Reshaping a minibinder against the acetolactate synthase small subunit

The surface that this binder covered on the acetolactate synthase small subunit was made of a helix, the loop leading into it, an exposed strand edge and a neighboring patch of sheet. The binder was a 67-residue miniprotein. All structures and outcomes here were computed predictions, and none was measured in a laboratory.

Target sequence: MDLSHNFQRHTISALVTDKPGVLARVAGLFSRRGFNISNLSVGRSESTGFSRMTFVVEGDEWVVEQVTKQLYKLIDVIRVSDLSEESIVVRELAFIKVKSDSSNSAQIIEIAESFRANIVDIGKESLIIEVTGDDGKVDLLLDSLKPFGVRETMRTGRIAMTRGSVTTGMRKTSSAADQSAPDAEVVP

Starting binder sequence: DPIRREFEELLEYFRENYDSVEEIPSPFRPISPDSVSYRVRKGDKTRVFSLYELYGDDYISLEELPQ

Structure prediction before any mutation:
Amino acid sequence: MDLSHNFQRHTISALVTDKPGVLARVAGLFSRRGFNISNLSVGRSESTGFSRMTFVVEGDEWVVEQVTKQLYKLIDVIRVSDLSEESIVVRELAFIKVKSDSSNSAQIIEIAESFRANIVDIGKESLIIEVTGDDGKVDLLLDSLKPFGVRETMRTGRIAMTRGSVTTGMRKTSSAADQSAPDAEVVP
Amino acid sequence: DPIRREFEELLEYFRENYDSVEEIPSPFRPISPDSVSYRVRKGDKTRVFSLYELYGDDYISLEELPQ
């Protein structure tokens, strides 16, 4: 009802090296510091040897600053960007398994089509719907399907990228003795 | 494959540090037949932790379930 409180959801993109244990160290850091991370998505980056993490932090700007600062203490974290104030493309993929039978399958399909979603599996007593979009689109589709009985859902979590020719994130020069390595950007 | 390796290592972290880790049927199976999903719980928070493949690339997701 009151969406004004959700201004505190920050989409963060982090570039990390592919060394063993990086994700476990990030997870441990979030747990020890009590950071409220609502979801996380990780895939390969455009550069060999690096992965990109996209996640949502719930908190004010001070919390985001602390998340960023703490992440940079990990040697394998190369770049952290707060994308919340940027012009970005945001998407997630979701699957929704809905109870269906011959009496309601046409209605379910019509709803899926109105959201430009796809039927990706037809079972004996269920349908699986695939949808891509932002959190609002996915949530609205879920709400529309609830009367039929949602049996399970899976959401990948959001991924995000800055629009236009500007590369996501910016380098911040290290003040240490070495400035030859790629730097991480603290300021969003 | 570094994404699969990181998935296995984070899974081991969950097994060592979380209250429960339970493999569940993967809802990605129809389009990612080798996908795997786990329900992981710590305290009152439950999350679904998944490895899936789309168009030849592996992905990890961790999604907090609503209360």

The model could not place the starting binder on the target with confidence. Each design was made from the running best and compared with it, and a swap always changed a binder residue.

The first design changed tyrosine 13 to tryptophan, and predicted affinity rose. The binder now had a definite placement, with Trp13, in its first helix, lying against Ala24, Ala27, Gly28 and Ser31 of the target helix. Such small residues leave a shallow, open surface, which the broad indole ring probably covered well. This design became the running best.

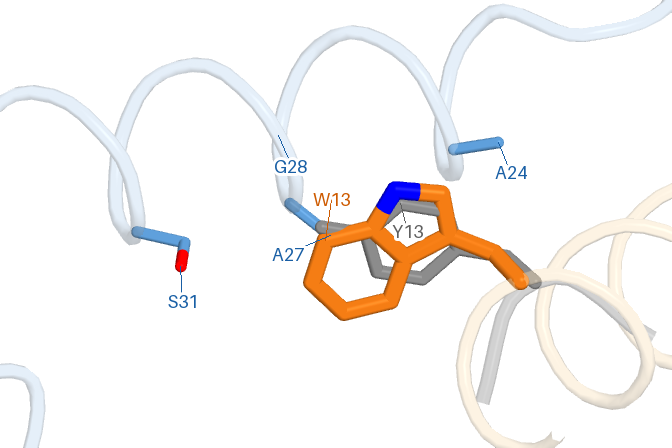
Tyrosine 13 to tryptophan beside target Ala24, Ala27, Gly28 and Ser31, with the old side chain gray, the new one orange and target residues blue, as in all close-ups. Throughout, dashed lines are the polar contacts of just the one model drawn; the text goes by what most predictions agree on, which may be fewer bonds.

With arginine 5 to phenylalanine and glutamate 63 to glutamine together, computed binding went down. Arg5, in the first helix, had hydrogen-bonded to the backbone of target Asp18 and touched Pro20, and phenylalanine cannot make that bond. Glu63, in the fourth strand, had rested on target Asn39 and Arg155, near the like-charged Glu92. The variant had no reliable placement, and neither swap could be blamed alone.

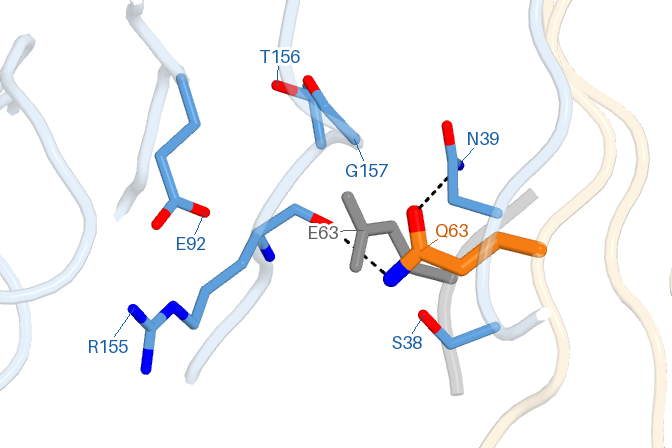
Glutamate 63 to glutamine, with target Asn39, Glu92 and Arg155.

Swapping serine 61 to lysine made predicted affinity fall sharply, and the placement became uncertain. Ser61, in the fourth strand, had nestled against target Thr156 and hydrogen-bonded to the backbone of Arg155 and Thr156. A long, positive lysine was probably a poor substitute for a small hydroxyl held so close to the target's main chain.

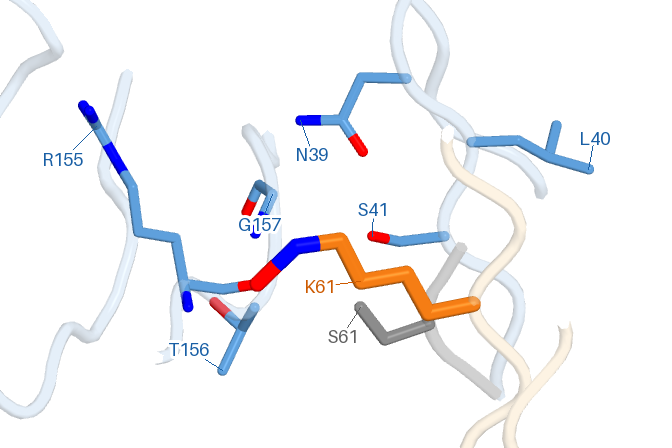
Serine 61 to lysine, with target Arg155, Thr156 and Gly157.

The next design paired isoleucine 3 to valine with glutamate 6 to aspartate, and predicted affinity was far lower. In the first helix, Ile3 had touched target Gly43, while Glu6 had hydrogen-bonded to the backbone of Gly21, Val22 and Leu23 at the start of the target helix. Both swaps shortened a side chain by one carbon, so lost reach at either position might explain why the binder no longer docked convincingly.

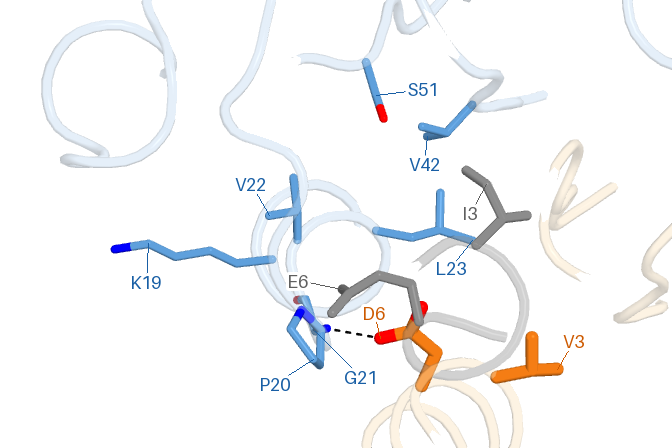
Glutamate 6 to aspartate and isoleucine 3 to valine, with target Gly21, Val22, Leu23 and Val42.

Changing glutamate 6 to glutamine was predicted to boost binding. The side chain gave up its backbone bonds, stayed against target Leu23 and hydrogen-bonded to Asp18 and Ser51 instead, while binder Arg5 lost touch with Pro20. Glutamine keeps glutamate's length but is neutral and can donate hydrogen bonds, which plausibly suited a site beside an aspartate. The running best now carried Trp13 and Gln6.

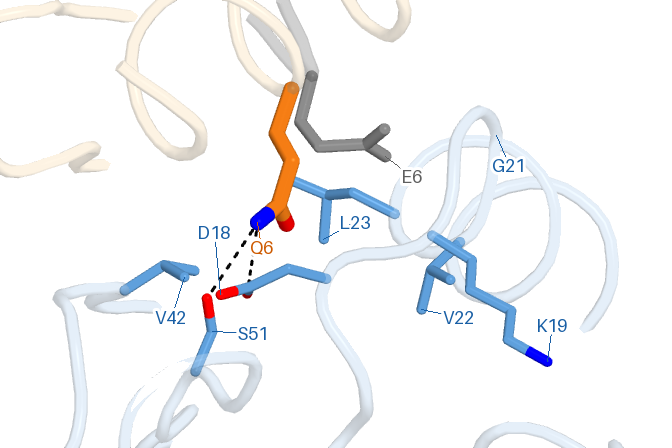
Glutamate 6 to glutamine, with target Asp18, Leu23 and Ser51.

When a design changed proline 2 to lysine, predicted affinity decreased. Both residues touched target Asp18 from the start of the binder's first helix, and the new positive charge formed no salt bridge with it. The contacts did not explain the loss, though proline may have helped to start the helix.

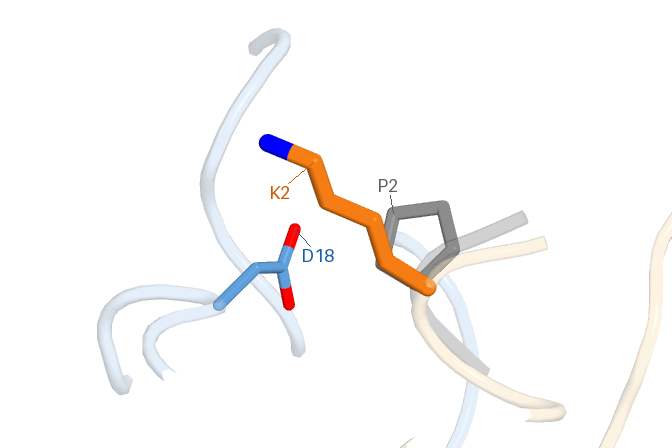
Proline 2 to lysine, with target Asp18.

Combining valine 48 to isoleucine with leucine 62 to isoleucine left computed binding about the same. Position 48, in the third strand, still touched target Met154. Position 62, in the fourth, kept its backbone pairing with target Leu40 and added a packing contact there. Similar hydrophobic residues seemed to serve about equally well, and the pair was not kept.

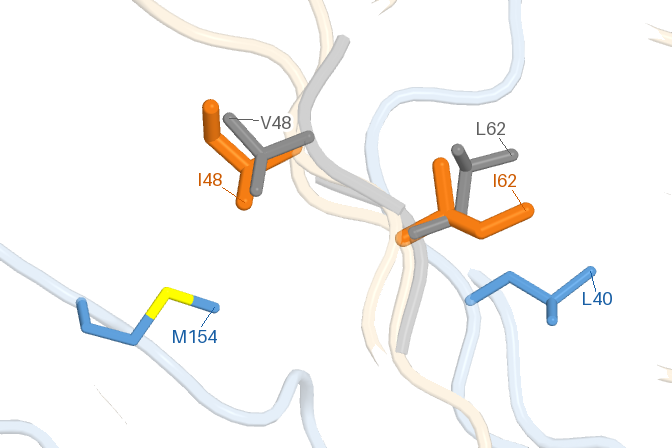
Leucine 62 to isoleucine and valine 48 to isoleucine, with target Leu40 and Met154.

After the swap of glutamate 64 to arginine, predicted affinity was essentially unchanged. This fourth-strand residue kept its backbone pairing with target Ser38, and the arginine added packing on that serine, a hydrogen bond to Asn36 and a salt bridge with Glu58. Polar contacts often repay little more than the cost of displacing water, which may be why these brought no gain. Glu64 stayed.

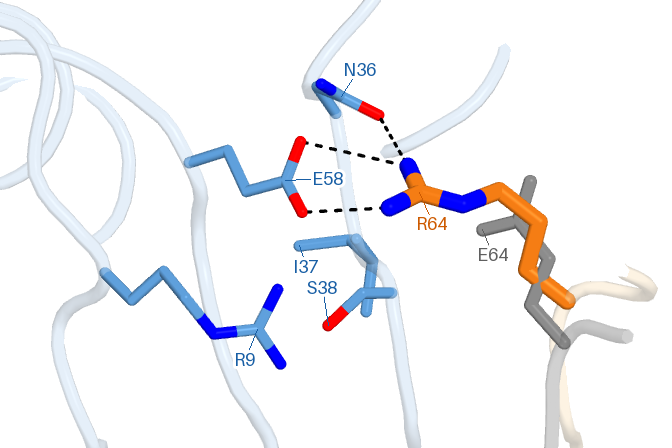
Glutamate 64 to arginine, with target Asn36, Ser38 and Glu58.

A design with both glutamate 9 to alanine and glutamate 64 to arginine sent computed binding far down. Ala9, in the first helix, still touched target Pro20 but lacked the glutamate's hydrogen bond to the Gly21 backbone. Arg64 bonded to target Asn36 and Asn39 and no longer paired with Ser38. The interface also shifted elsewhere: binder Gln6 moved from Leu23 to Pro20, and binder Lys42 lost its bond to Ser31. Since Arg64 alone had been neutral, the cause seemed to be Ala9 or the combination.

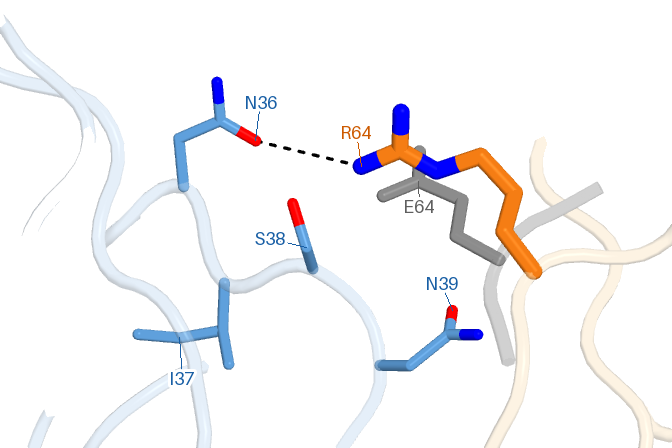
Glutamate 64 to arginine in the double swap, with target Asn36, Ser38 and Asn39.

On its own, glutamate 63 to valine was predicted to diminish binding greatly. Glu63 had lain against target Arg155, and with valine the model found no dependable arrangement. Losing a negative charge beside an arginine may have mattered in this sequence, although no salt bridge had been modelled.

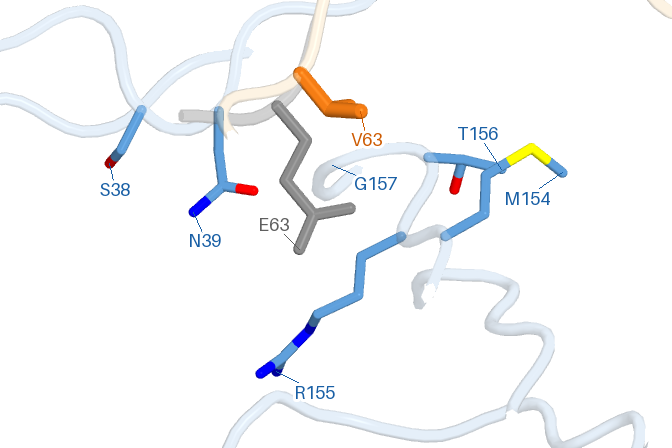
Glutamate 63 to valine, with target Asn39, Met154 and Arg155.

Predicted affinity fell steeply with tyrosine 59 to isoleucine. The tyrosine, in the fourth strand, had covered target Gly43, whereas isoleucine only grazed Val42 and Gly43. Binder Ile60 slipped from target Val42 to Leu23, and the hydrogen bonds from binder Ser61 to Thr156 and Lys42 to Ser31 disappeared. A flat ring can lie closely over a glycine, and losing that fit may have loosened the whole strand.

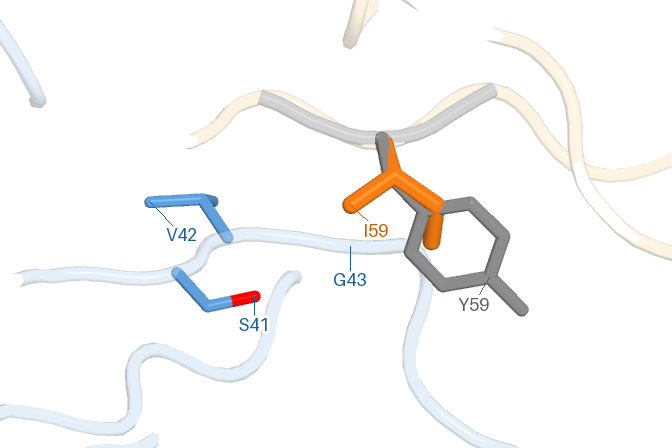
Tyrosine 59 to isoleucine, with target Ser41, Val42 and Gly43.

Another design changed glutamate 9 to proline, and predicted affinity was much lower. Glu9 had touched target Pro20 and bonded to the Gly21 backbone, but the variant could not be positioned reliably. Proline lacks the backbone hydrogen needed within a helix, so it probably distorted the one carrying Gln6 and Trp13.

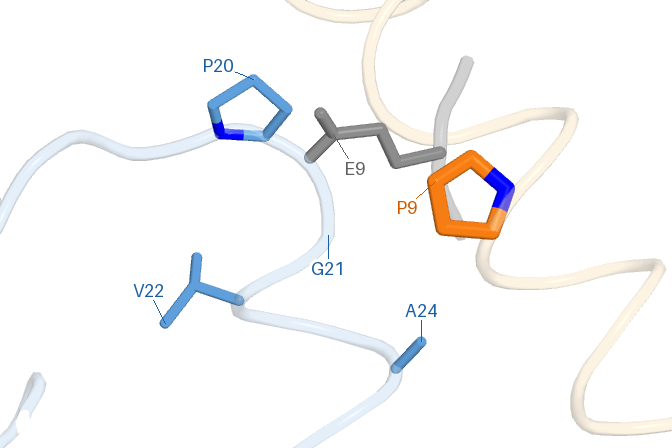
Glutamate 9 to proline, with target Pro20, Gly21, Val22 and Ala24.

With glutamate 9 to isoleucine, computed binding went down by a wide margin, again without a trustworthy placement. Isoleucine could not bond to target Gly21, and its branch close to the backbone may have crowded Pro20 or strained the binder's helix.

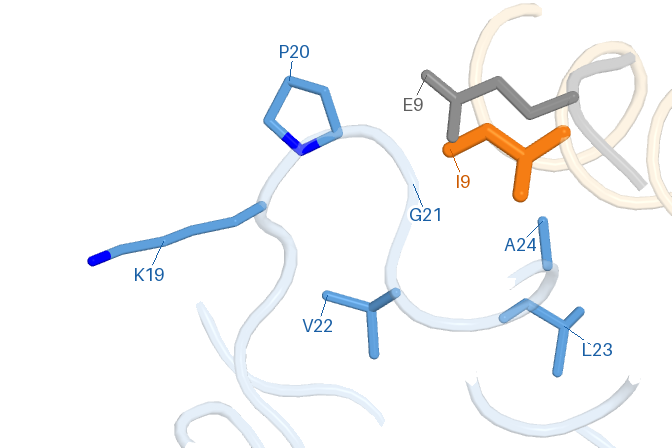
Glutamate 9 to isoleucine, laid onto the earlier design's pose, with target Pro20, Gly21 and Ala24.

Joining isoleucine 3 to methionine with glutamate 63 to valine produced a large decrease in predicted affinity. The old residues had touched target Gly43 and Arg155, respectively, and the variant had no settled position. Val63 alone had already been very costly, so this said little about Met3 except that it offered no rescue.

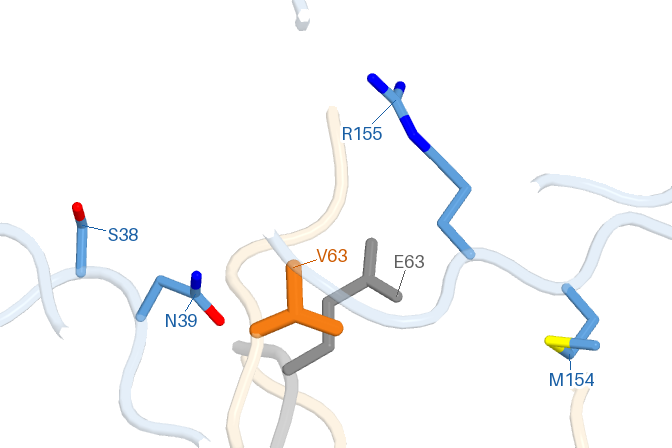
Glutamate 63 to valine in the design with Met3, beside target Asn39, Met154 and Arg155.

For valine 40 to leucine together with glutamate 63 to valine, predicted affinity increased. Val63 lay against target Arg155, as the glutamate had. Binder position 40, in the second strand, made no lasting target contact before or after, yet it was all that separated this design from the one with Val63 alone. The contacts did not explain the reversal, but leucine may have adjusted the binder's own packing to accommodate Val63. Leu40 was never tried alone, and both swaps joined the running best.

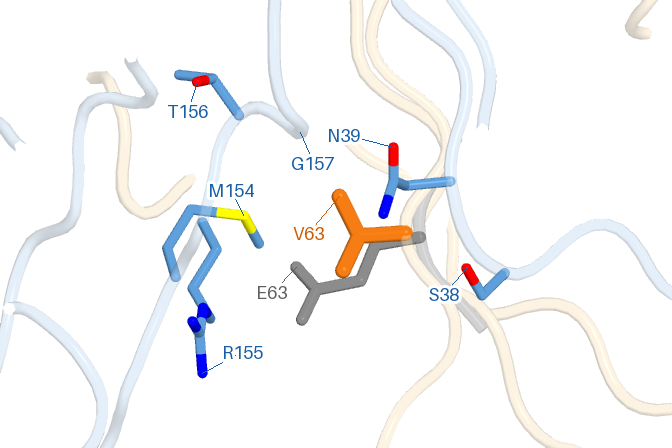
Glutamate 63 to valine in the design with binder Leu40, beside target Asn39, Met154 and Arg155.

Changing tryptophan 13 to isoleucine lowered predicted affinity. Isoleucine still reached target Ala24 and Ala27 but left Gly28 and Ser31 uncovered, and binder Lys42 lost its bond to Ser31. New contacts from binder Asn17, Phe28 and Arg47 to target Ser31, Phe95 and Asn36, respectively, did not compensate. The breadth of the ring appeared to matter, so Trp13 stayed.

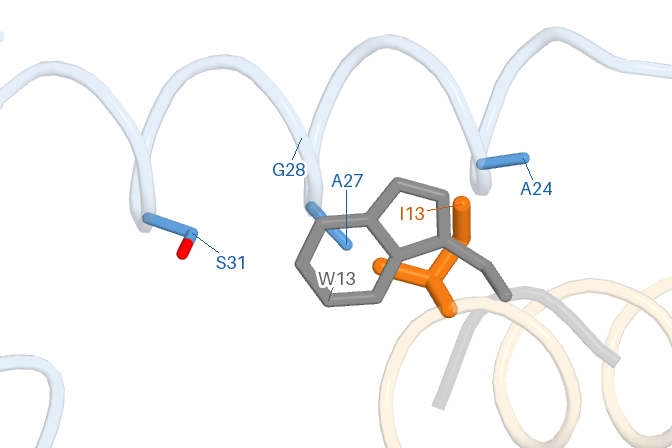
Tryptophan 13 to isoleucine, with target Ala24, Ala27, Gly28 and Ser31.

The swap of glutamate 64 to arginine was tried on the updated running best, and computed binding held roughly level. Arg64 again kept the pairing with target Ser38 and added bonds to Asn36 and Glu58. The backbone seemed to matter more here than the charge, and the swap was not kept.

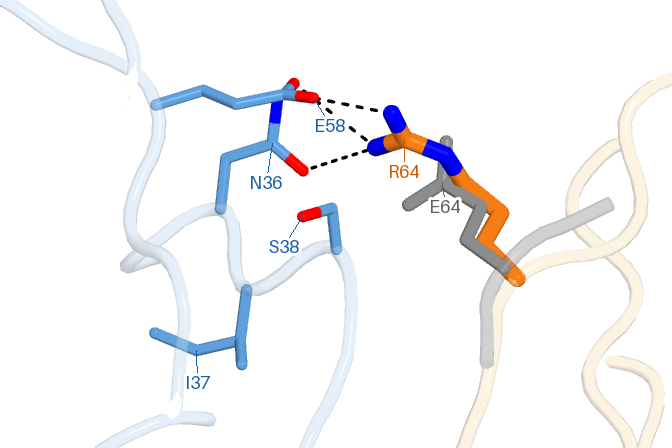
Glutamate 64 to arginine, with target Asn36, Ile37, Ser38 and Glu58.

Made alone, glutamate 9 to alanine left predicted affinity about where it was. Ala9 kept contact with target Pro20 and lost the bond to Gly21. Binder Arg5 also lost its bond to Asp18, while Gln6 gained contacts with Asp18 and Pro20, and Pro30 with target Val120. The Gly21 bond thus looked dispensable here, suggesting that proline and isoleucine had suffered from their shapes. The earlier loss with Ala9 may have depended on Arg64 or on the older background. Glu9 stayed.

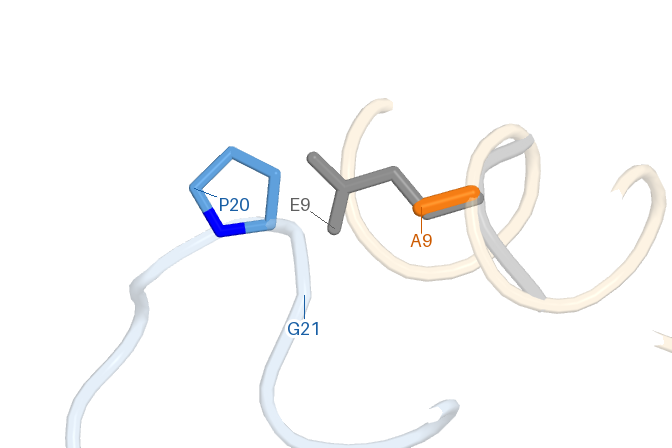
Glutamate 9 to alanine, with target Pro20 and Gly21.

The best design overall carried tyrosine 13 to tryptophan, glutamate 6 to glutamine, valine 40 to leucine and glutamate 63 to valine. Its predicted affinity was far higher than that of the start, and its interface was modelled with confidence.

Final binder sequence: DPIRRQFEELLEWFRENYDSVEEIPSPFRPISPDSVSYRLRKGDKTRVFSLYELYGDDYISLVELPQ

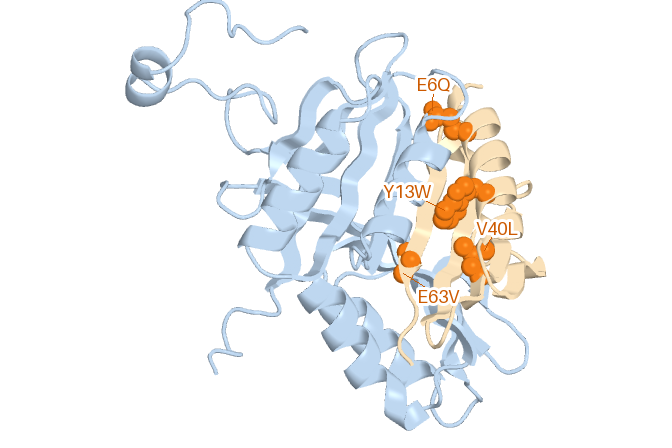
The whole final complex, with the target pale blue, the binder pale orange and the side chains that differ from the start as orange spheres.

Against the target helix and its loop, the predictions favored a broad aromatic at binder position 13, covering target Ala24 through Ser31. They favored glutamine at position 6, although in the best design it kept only its contact with target Leu23. Proline was preferred to lysine at position 2, and position 9 accepted glutamate or, in the best design's background, alanine.

Along the target's strand edge, they favored backbone pairing of binder positions 60, 62 and 64 with Val42, Leu40 and Ser38, a flat ring at 59 over Gly43, and a small hydroxyl at 61 against Thr156. Valine at 63 was favored only alongside binder Leu40. Hydrophobic binder residues Pro27, Phe28, Ile31 and Val48 covered target Met154 and Phe95, and binder Asp57 formed a salt bridge with Arg44, though the need for these was largely untested. The predictions argued against isoleucine at 9, 13 or 59, proline at 9, lysine at 61, and shortening positions 3 and 6 together, and they gave no reward for extra polar contacts at 64.